Designing a nanobody against an S24/S26 family peptidase domain

The target is a peptidase S24/S26A/S26B/S26C domain-containing protein from Erythrobacteraceae, and the sequence shown may be a single domain of it.

Target sequence: MFGFSISRVRGTSLAPQLPHGSIVLFRRRKGLARGDIVLVDHPELGRIVRKITTVGRRGNVYLAGMARDETSEEPSSRIARELVRGVKFGKLF

The site comprises the target's strand residues F4 to R8, I23, L25, F89, L92 and F93, with M1 and F2 in a loop. The binder is a nanobody of 114 residues, numbered sequentially along its chain.

Starting design: QVQLVESGGGLVQAGGSLRLSCAASGSISSFSLVGWYRQAPGKQRELVAAIISGIGTDYADSVKGRFTLSRDNAKNTVYLQMNSLKPEDTAVYYCNVISRGIYWGQGTQVTVSS

A model of the two together, with the target as the first chain:
């Protein structure tokens, strides 16, 4: 896969920096760190944009915005790093 | 590699129109993004209009309704039709493509006099 993806941000979990509707450019990057904004193929939510809260020692990452204030059930905040499609490279719109 | 050649800039009075062209060496249907940035003196480069694969065409708020981005896939060319030009539109306009890498043209000057 080549290294750029573009996606629209849905929801307010990244406001005010990335408001709902923002269009963001992502670049594939092997190094992932706390605070990175990433594009993820989430098993339950599909393709989403979230902030990494923790990089686990076993190659998993943990995502913010999976808190209680999203309705009843919480989808997993833990994601295999292979499901990360890219790290925010820039905001387009 | 993608090579980009811009044309169509110039001097125009406020209220006038210009059409910018950007000819690409690669197939524009394969790009993740093709569009135009501009940079006015003393300001940061800003995205003006783009065709974005999977999303559609979008515009900066400052140009919506006045600028129209279009493309001719057979000629691998994108066009920026700029109507109702204002002095605030004065800038160097750069064609931009995102594909395997990020590619820029050399820029074309647009000057709008009052």
């Amino acid at each position: 896969m080549f290294g750029f993806s573009i996606s629209r941000v849905r929801g307010t979990s990244l406001a005010p920096q990335l408001p709902h509707g923002s269009i963001v450019l992502f670049r594939r990057r092997k190094g992932l760190a706390r605070g990175d904004i990433v594009l993820v193929d989430h098993p339950e939510l599909g393709r989403i944009v979230r902030k990494i809260t923790t990089v686990g020692r076993r190659g998993n990452v943990y995502l913010a915005g999976m808190a209680r204030d999203e309705t009843s059930e919480e989808p997993s905040s833990r994601i295999a790093r292979e499901l990360v499609r890219g790290v925010k490279f820039g905001k387009l719109f | 590699q993608v090579q980009l050649v811009e044309s169509g800039g110039g001097l125009v009075q406020a209220g006038g129109s210009l059409r910018l062209s950007c000819a690409a060496s690669g197939s524009i249907s394969s790009f993740s993004l093709v569009g135009w940035y501009r940079q006015a003196p003393g300001k940061q480069r800003e995205l003006v209009a783009a065709i974005i694969s999977g999303i559609g065409t979008d515009y900066a708020d400052s140009v919506k309704g006045r600028f129209t981005l279009s493309r001719d896939n057979a000629k691998n060319t994108v066009y920026l039709q700029m109507n109702s030009l204002k002095p605030e539109d004065t800038a160097v306009y750069y064609c931009n493509v995102i594909s395997r890498g990020i590619y820029w043209g050399q820029g074309t000057q647009v000057t709008v006099s009052s």

Every structure, gain, loss and tie here is computed rather than measured. Each round edits the incumbent, the best design so far, and is compared with it.

Q: The binder's R100, in CDR3, only brushes the target's F2 and F4. What does R100S do?

A: Computed binding is about level, and the incumbent stays. Serine lightly touches the target's F2, G3 and F4. The arginine's length and charge apparently contribute little here.

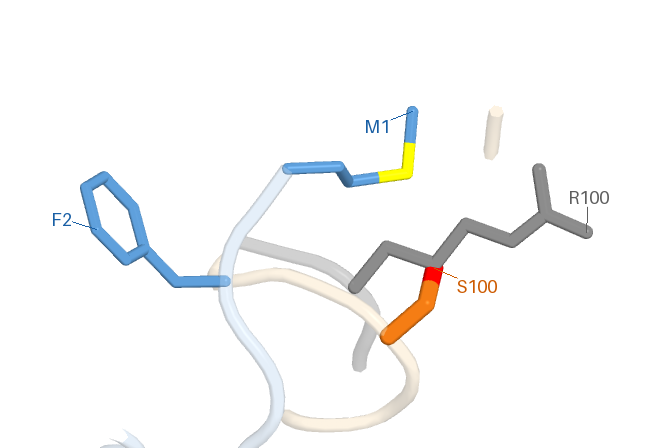
R100S near the target's M1 and F2, with the old side chain gray, the new one orange and target residues blue. Here and below, any dashes link polar atoms that lie close in one sampled model; the description keeps to bonds found in a majority of the models.

Q: In CDR1, the binder's L33 rests against the target's I6 and L92. How does L33Q fare?

A: It brings a large predicted loss and is dropped. The variant has no reliable docked position. A polar amide probably suits these two hydrocarbon side chains poorly.

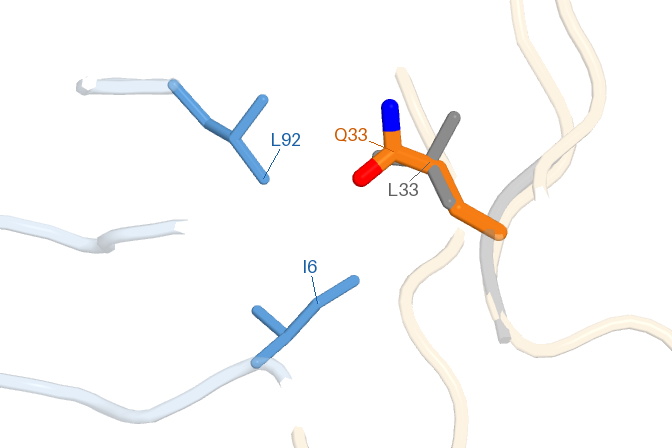
L33Q laid onto the earlier design's pose, with the target's I6 and L92.

Q: The binder's I102, in CDR3, lies against the target's F4. What follows from I102M?

A: Computed binding goes up, and this design becomes the incumbent. Methionine has the same partner, so the contacts alone do not explain the gain. Its flexible, unbranched chain may settle better against the ring.

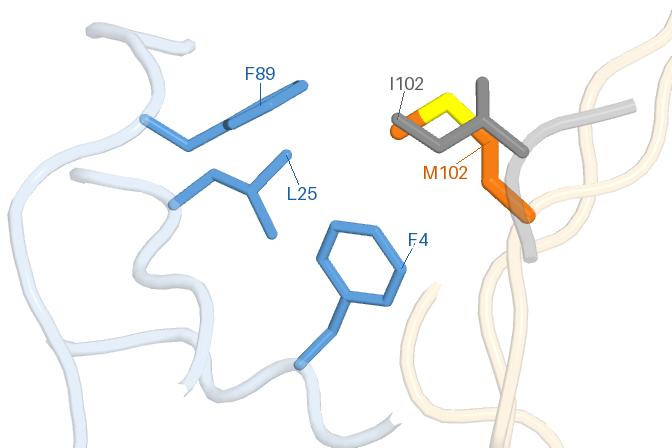
I102M with the target's F4, L25 and F89.

Q: What happens with S32E, I52F, Y59T and I98F together? In CDR1, S32 grazes the target's I6. In CDR2, I52 meets the target's I6, I23 and F93, while Y59 skims F93. In CDR3, I98 sits against the target's F4 and L25.

A: The variant is predicted to bind far more weakly and is discarded. Its placement is too uncertain to read contacts from. The new rings may crowd the interface, or the charge may be unwelcome, but no single edit can be blamed.

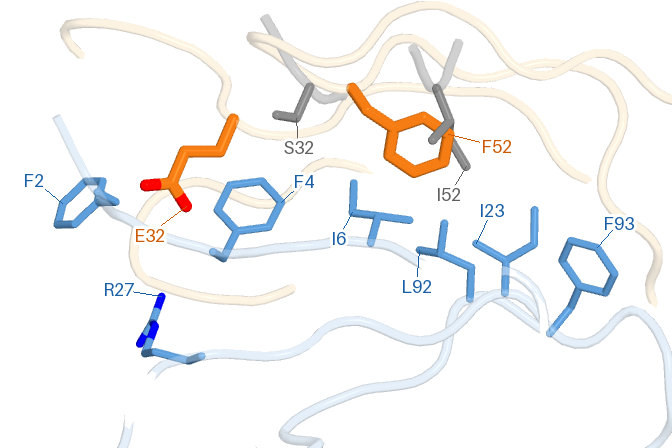
I52F and S32E with the target's F2, F4, I6, I23, R27, L92 and F93.

Q: Return to the binder's L33, against the target's I6 and L92. What about L33F?

A: The edit is computed to be unfavorable, so leucine stays. Phenylalanine keeps both partners, and the binder's R100 now leans on the target's F2. Those contacts do not account for the loss, though the rigid ring may fit less comfortably in this version of the loop.

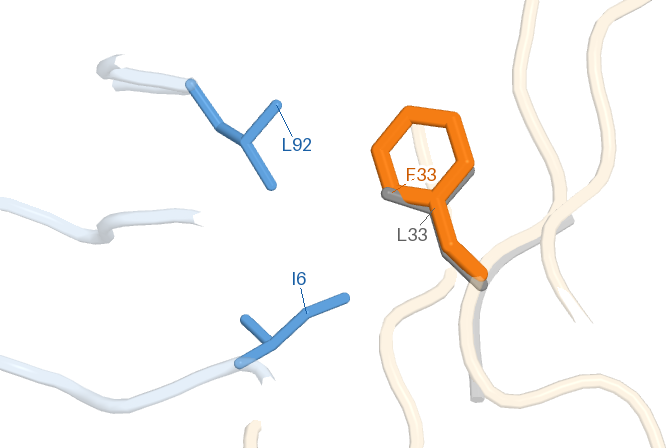
L33F with the target's I6 and L92.

Q: In the incumbent carrying M102, the binder's R100 lightly touches the target's F2, G3 and F4. What does R100S do in this setting?

A: The prediction is essentially unchanged, and arginine remains. Serine grazes only the target's F2 and G3. A tie in both settings suggests that little depends on this side chain.

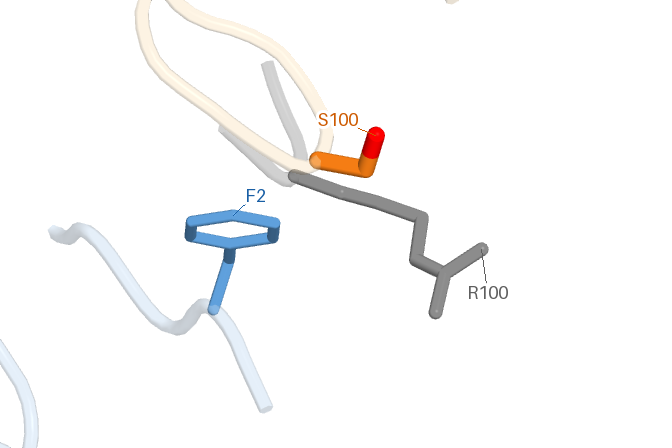
R100S with the target's F2.

Q: How do L33V, D58T, Y59L and I98K fare as a set? The binder's L33 meets the target's I6 and L92, D58 in CDR2 lies against F93, Y59 skims that same ring, and I98 meets the target's F4 and L25.

A: Computed binding goes down sharply, and the incumbent holds. No dependable pose emerges. Lysine would bring charge to a nonpolar spot, and valine might fall short of leucine's partners, but their effects cannot be separated from those of the other edits.

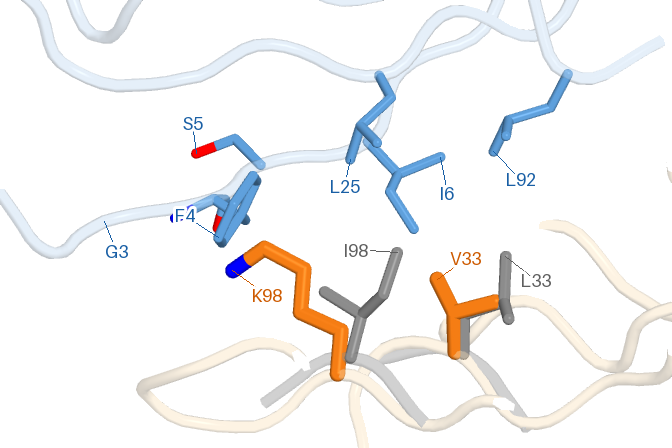
I98K and L33V laid onto the earlier design's pose, with the target's G3, F4, S5, I6, L25 and L92.

Q: The binder's I52 touches the target's I6, I23 and F93. What comes of I52L?

A: The result is a predicted loss, and isoleucine stays. Leucine retains the target's I23 and F93 but loses I6. The two side chains are isomers, so the position of the branch probably matters for filling this space.

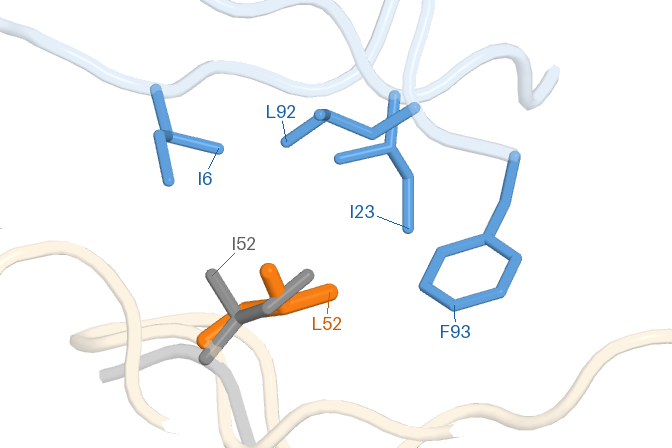
I52L with the target's I6, I23, L92 and F93.

Q: Take the same I52, among the target's I6, I23 and F93. What does I52R do?

A: It is computed to be strongly unfavorable and is set aside. The binder no longer docks convincingly. A long, charged side chain is likely a poor match in both shape and chemistry for this nonpolar cluster.

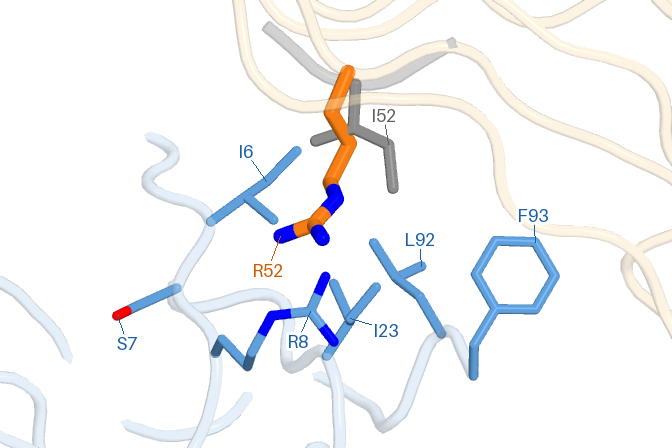
I52R laid onto the earlier design's pose, with the target's I6, S7, R8, I23, L92 and F93.

Q: The binder's S99, in CDR3, makes glancing contact with the target's F4. What is the effect of S99W?

A: Computed binding hardly moves, and the incumbent is retained. Tryptophan finds no lasting partner on the target. It probably points away from the interface, where its bulk has little effect.

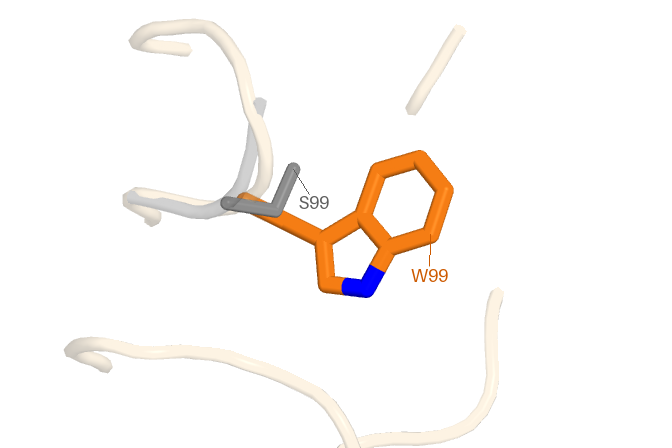
S99W, with no target residue close enough to be drawn.

Q: In CDR1, the binder's S32 just grazes the target's I6. How does S32L turn out?

A: This design is predicted to bind more tightly and takes over as incumbent. Leucine lies along the target's F4, S5 and I6. It likely covers nonpolar strand surface that serine is too short to reach.

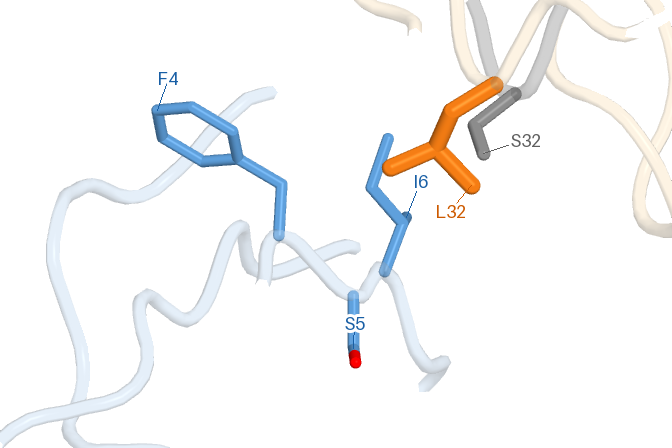
S32L with the target's F4, S5 and I6.

Q: The binder's L32 now spans the target's F4, S5 and I6. What happens with L32E?

A: Computed binding goes down, so leucine stays. Glutamate holds on to the target's I6 alone. Length is apparently not enough, and a charged tip seems a poor substitute for a nonpolar one beside the target's F4.

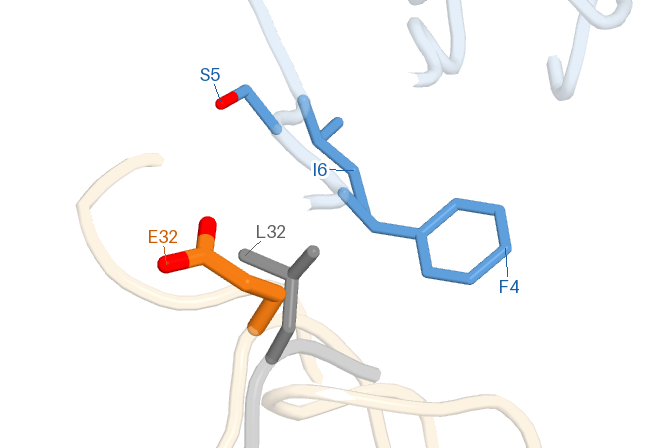
L32E with the target's F4, S5 and I6.

Q: The binder's G101, in CDR3, brushes the target's F2 and F4. What follows from G101R?

A: The edit is computed to be roughly neutral and is not carried forward. Arginine only skims the target's F4, which suggests room for a side chain here but little for this one to grip.

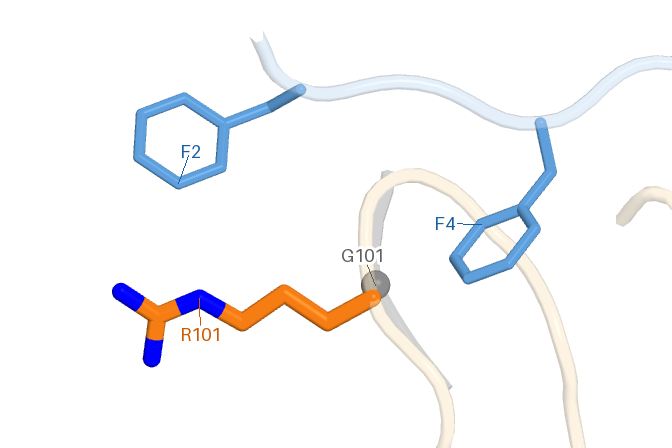
G101R with the target's F2 and F4.

Q: What about L33F, V34L, D58N and S99I together? The binder's L33 meets the target's I6 and L92, and D58 lies against F93. Neither V34 in CDR1 nor S99 has a persistent target contact in this incumbent.

A: The set yields a predicted gain, and all four edits enter the incumbent. F33 and N58 keep their predecessors' partners, while L34 and I99 still have none, so the contacts leave the gain unexplained. Removing a charge beside the target's F93 may help, as may reshaping the loops, but no edit can claim the credit. Since L33F alone is a predicted loss on an earlier incumbent, either its effect depends on its neighbors or the other edits outweigh it.

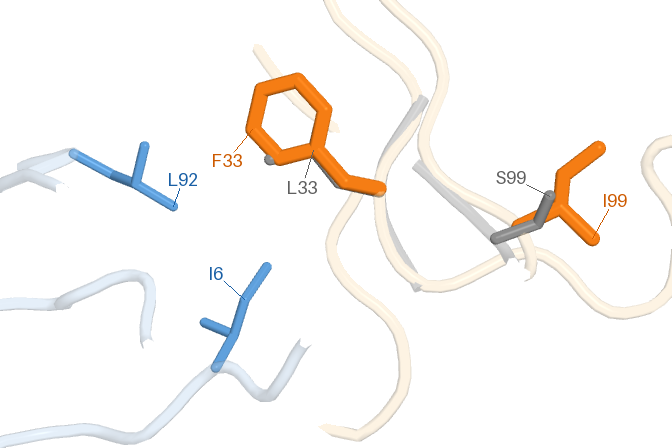
L33F and S99I, with the target's I6 and L92.

Q: How do L32I, I55V, Y59A and G101L fare together? The binder's L32 spans the target's F4, S5 and I6, I55 in CDR2 rests on I23, and Y59 skims F93. G101 now has no regular contact with the target.

A: The combination is predicted to bind more weakly and is dropped. I32, V55 and A59 keep the same partners, and L101 adds the target's F2. The smaller or differently branched side chains may fit less snugly, but the contacts point to no particular cause.

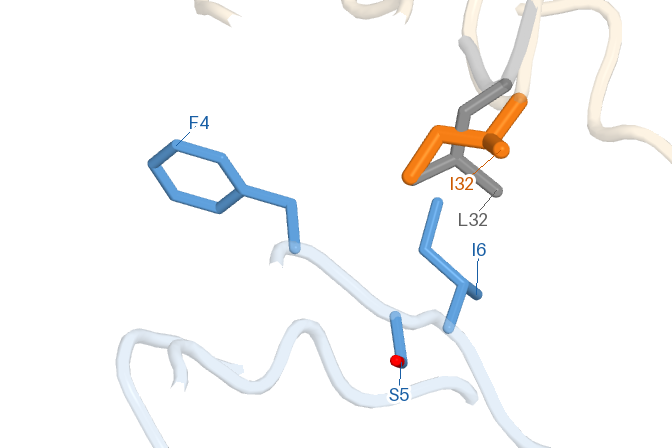
L32I with the target's F4, S5 and I6.

Q: The binder's M102 lies against the target's F4. What does M102Y do?

A: Computed binding goes down, and methionine stays. Tyrosine keeps the target's F4 and also reaches F89, so an added contact need not mean a gain. As with the original isoleucine, a stiffer side chain may adapt less well than methionine.

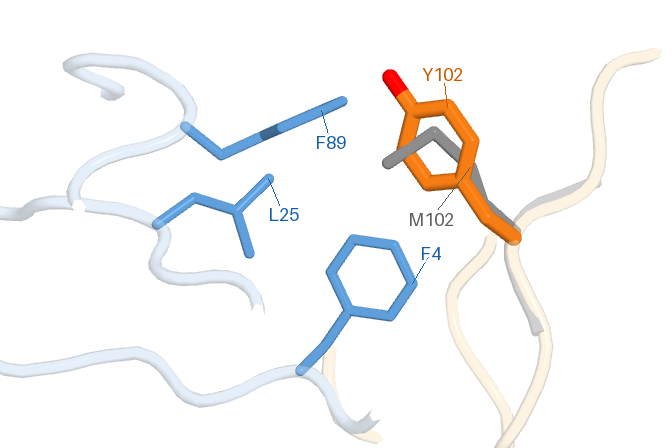
M102Y with the target's F4, L25 and F89.

The best design overall carries S32L, L33F, V34L, D58N, S99I and I102M. It is predicted to bind far more tightly than the starting design, and its interface is modelled with confidence.

Final design: QVQLVESGGGLVQAGGSLRLSCAASGSISSFLFLGWYRQAPGKQRELVAAIISGIGTNYADSVKGRFTLSRDNAKNTVYLQMNSLKPEDTAVYYCNVIIRGMYWGQGTQVTVSS

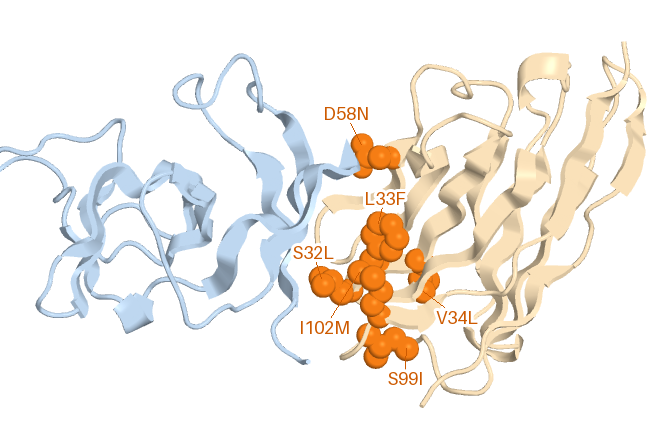
The whole final complex, with the target pale blue, the binder pale orange and the side chains that differ from the start as orange spheres.

What the predictions favor for this target is a nonpolar binding face with carefully matched shapes. Over the target's F4, S5 and I6, they favor leucine at binder position 32, with flexible methionine at 102 also meeting F4. Position 33 calls for a hydrophobic side chain against the target's I6 and L92, with phenylalanine succeeding only alongside other edits. Position 52, against the target's I6 and F93, favors isoleucine even over leucine.

The rest of the interface is less well tested. The binder's I98 covers the target's F4 and L25, and I55 meets I23, but both are changed only in groups. The binder's framework L47 lies against the target's L92 and F93, and A50 and N58 also meet F93. Single edits at binder positions 99, 100 and 101 make little computed difference, although R100 rests on the target's F2 in the final model.

The predictions argue against glutamate at binder position 32, glutamine at 33, arginine at 52 and tyrosine at 102. More broadly, they favor keeping polar and charged groups out of the central nonpolar contacts, and choosing side chains for their fit rather than for how many target residues they reach.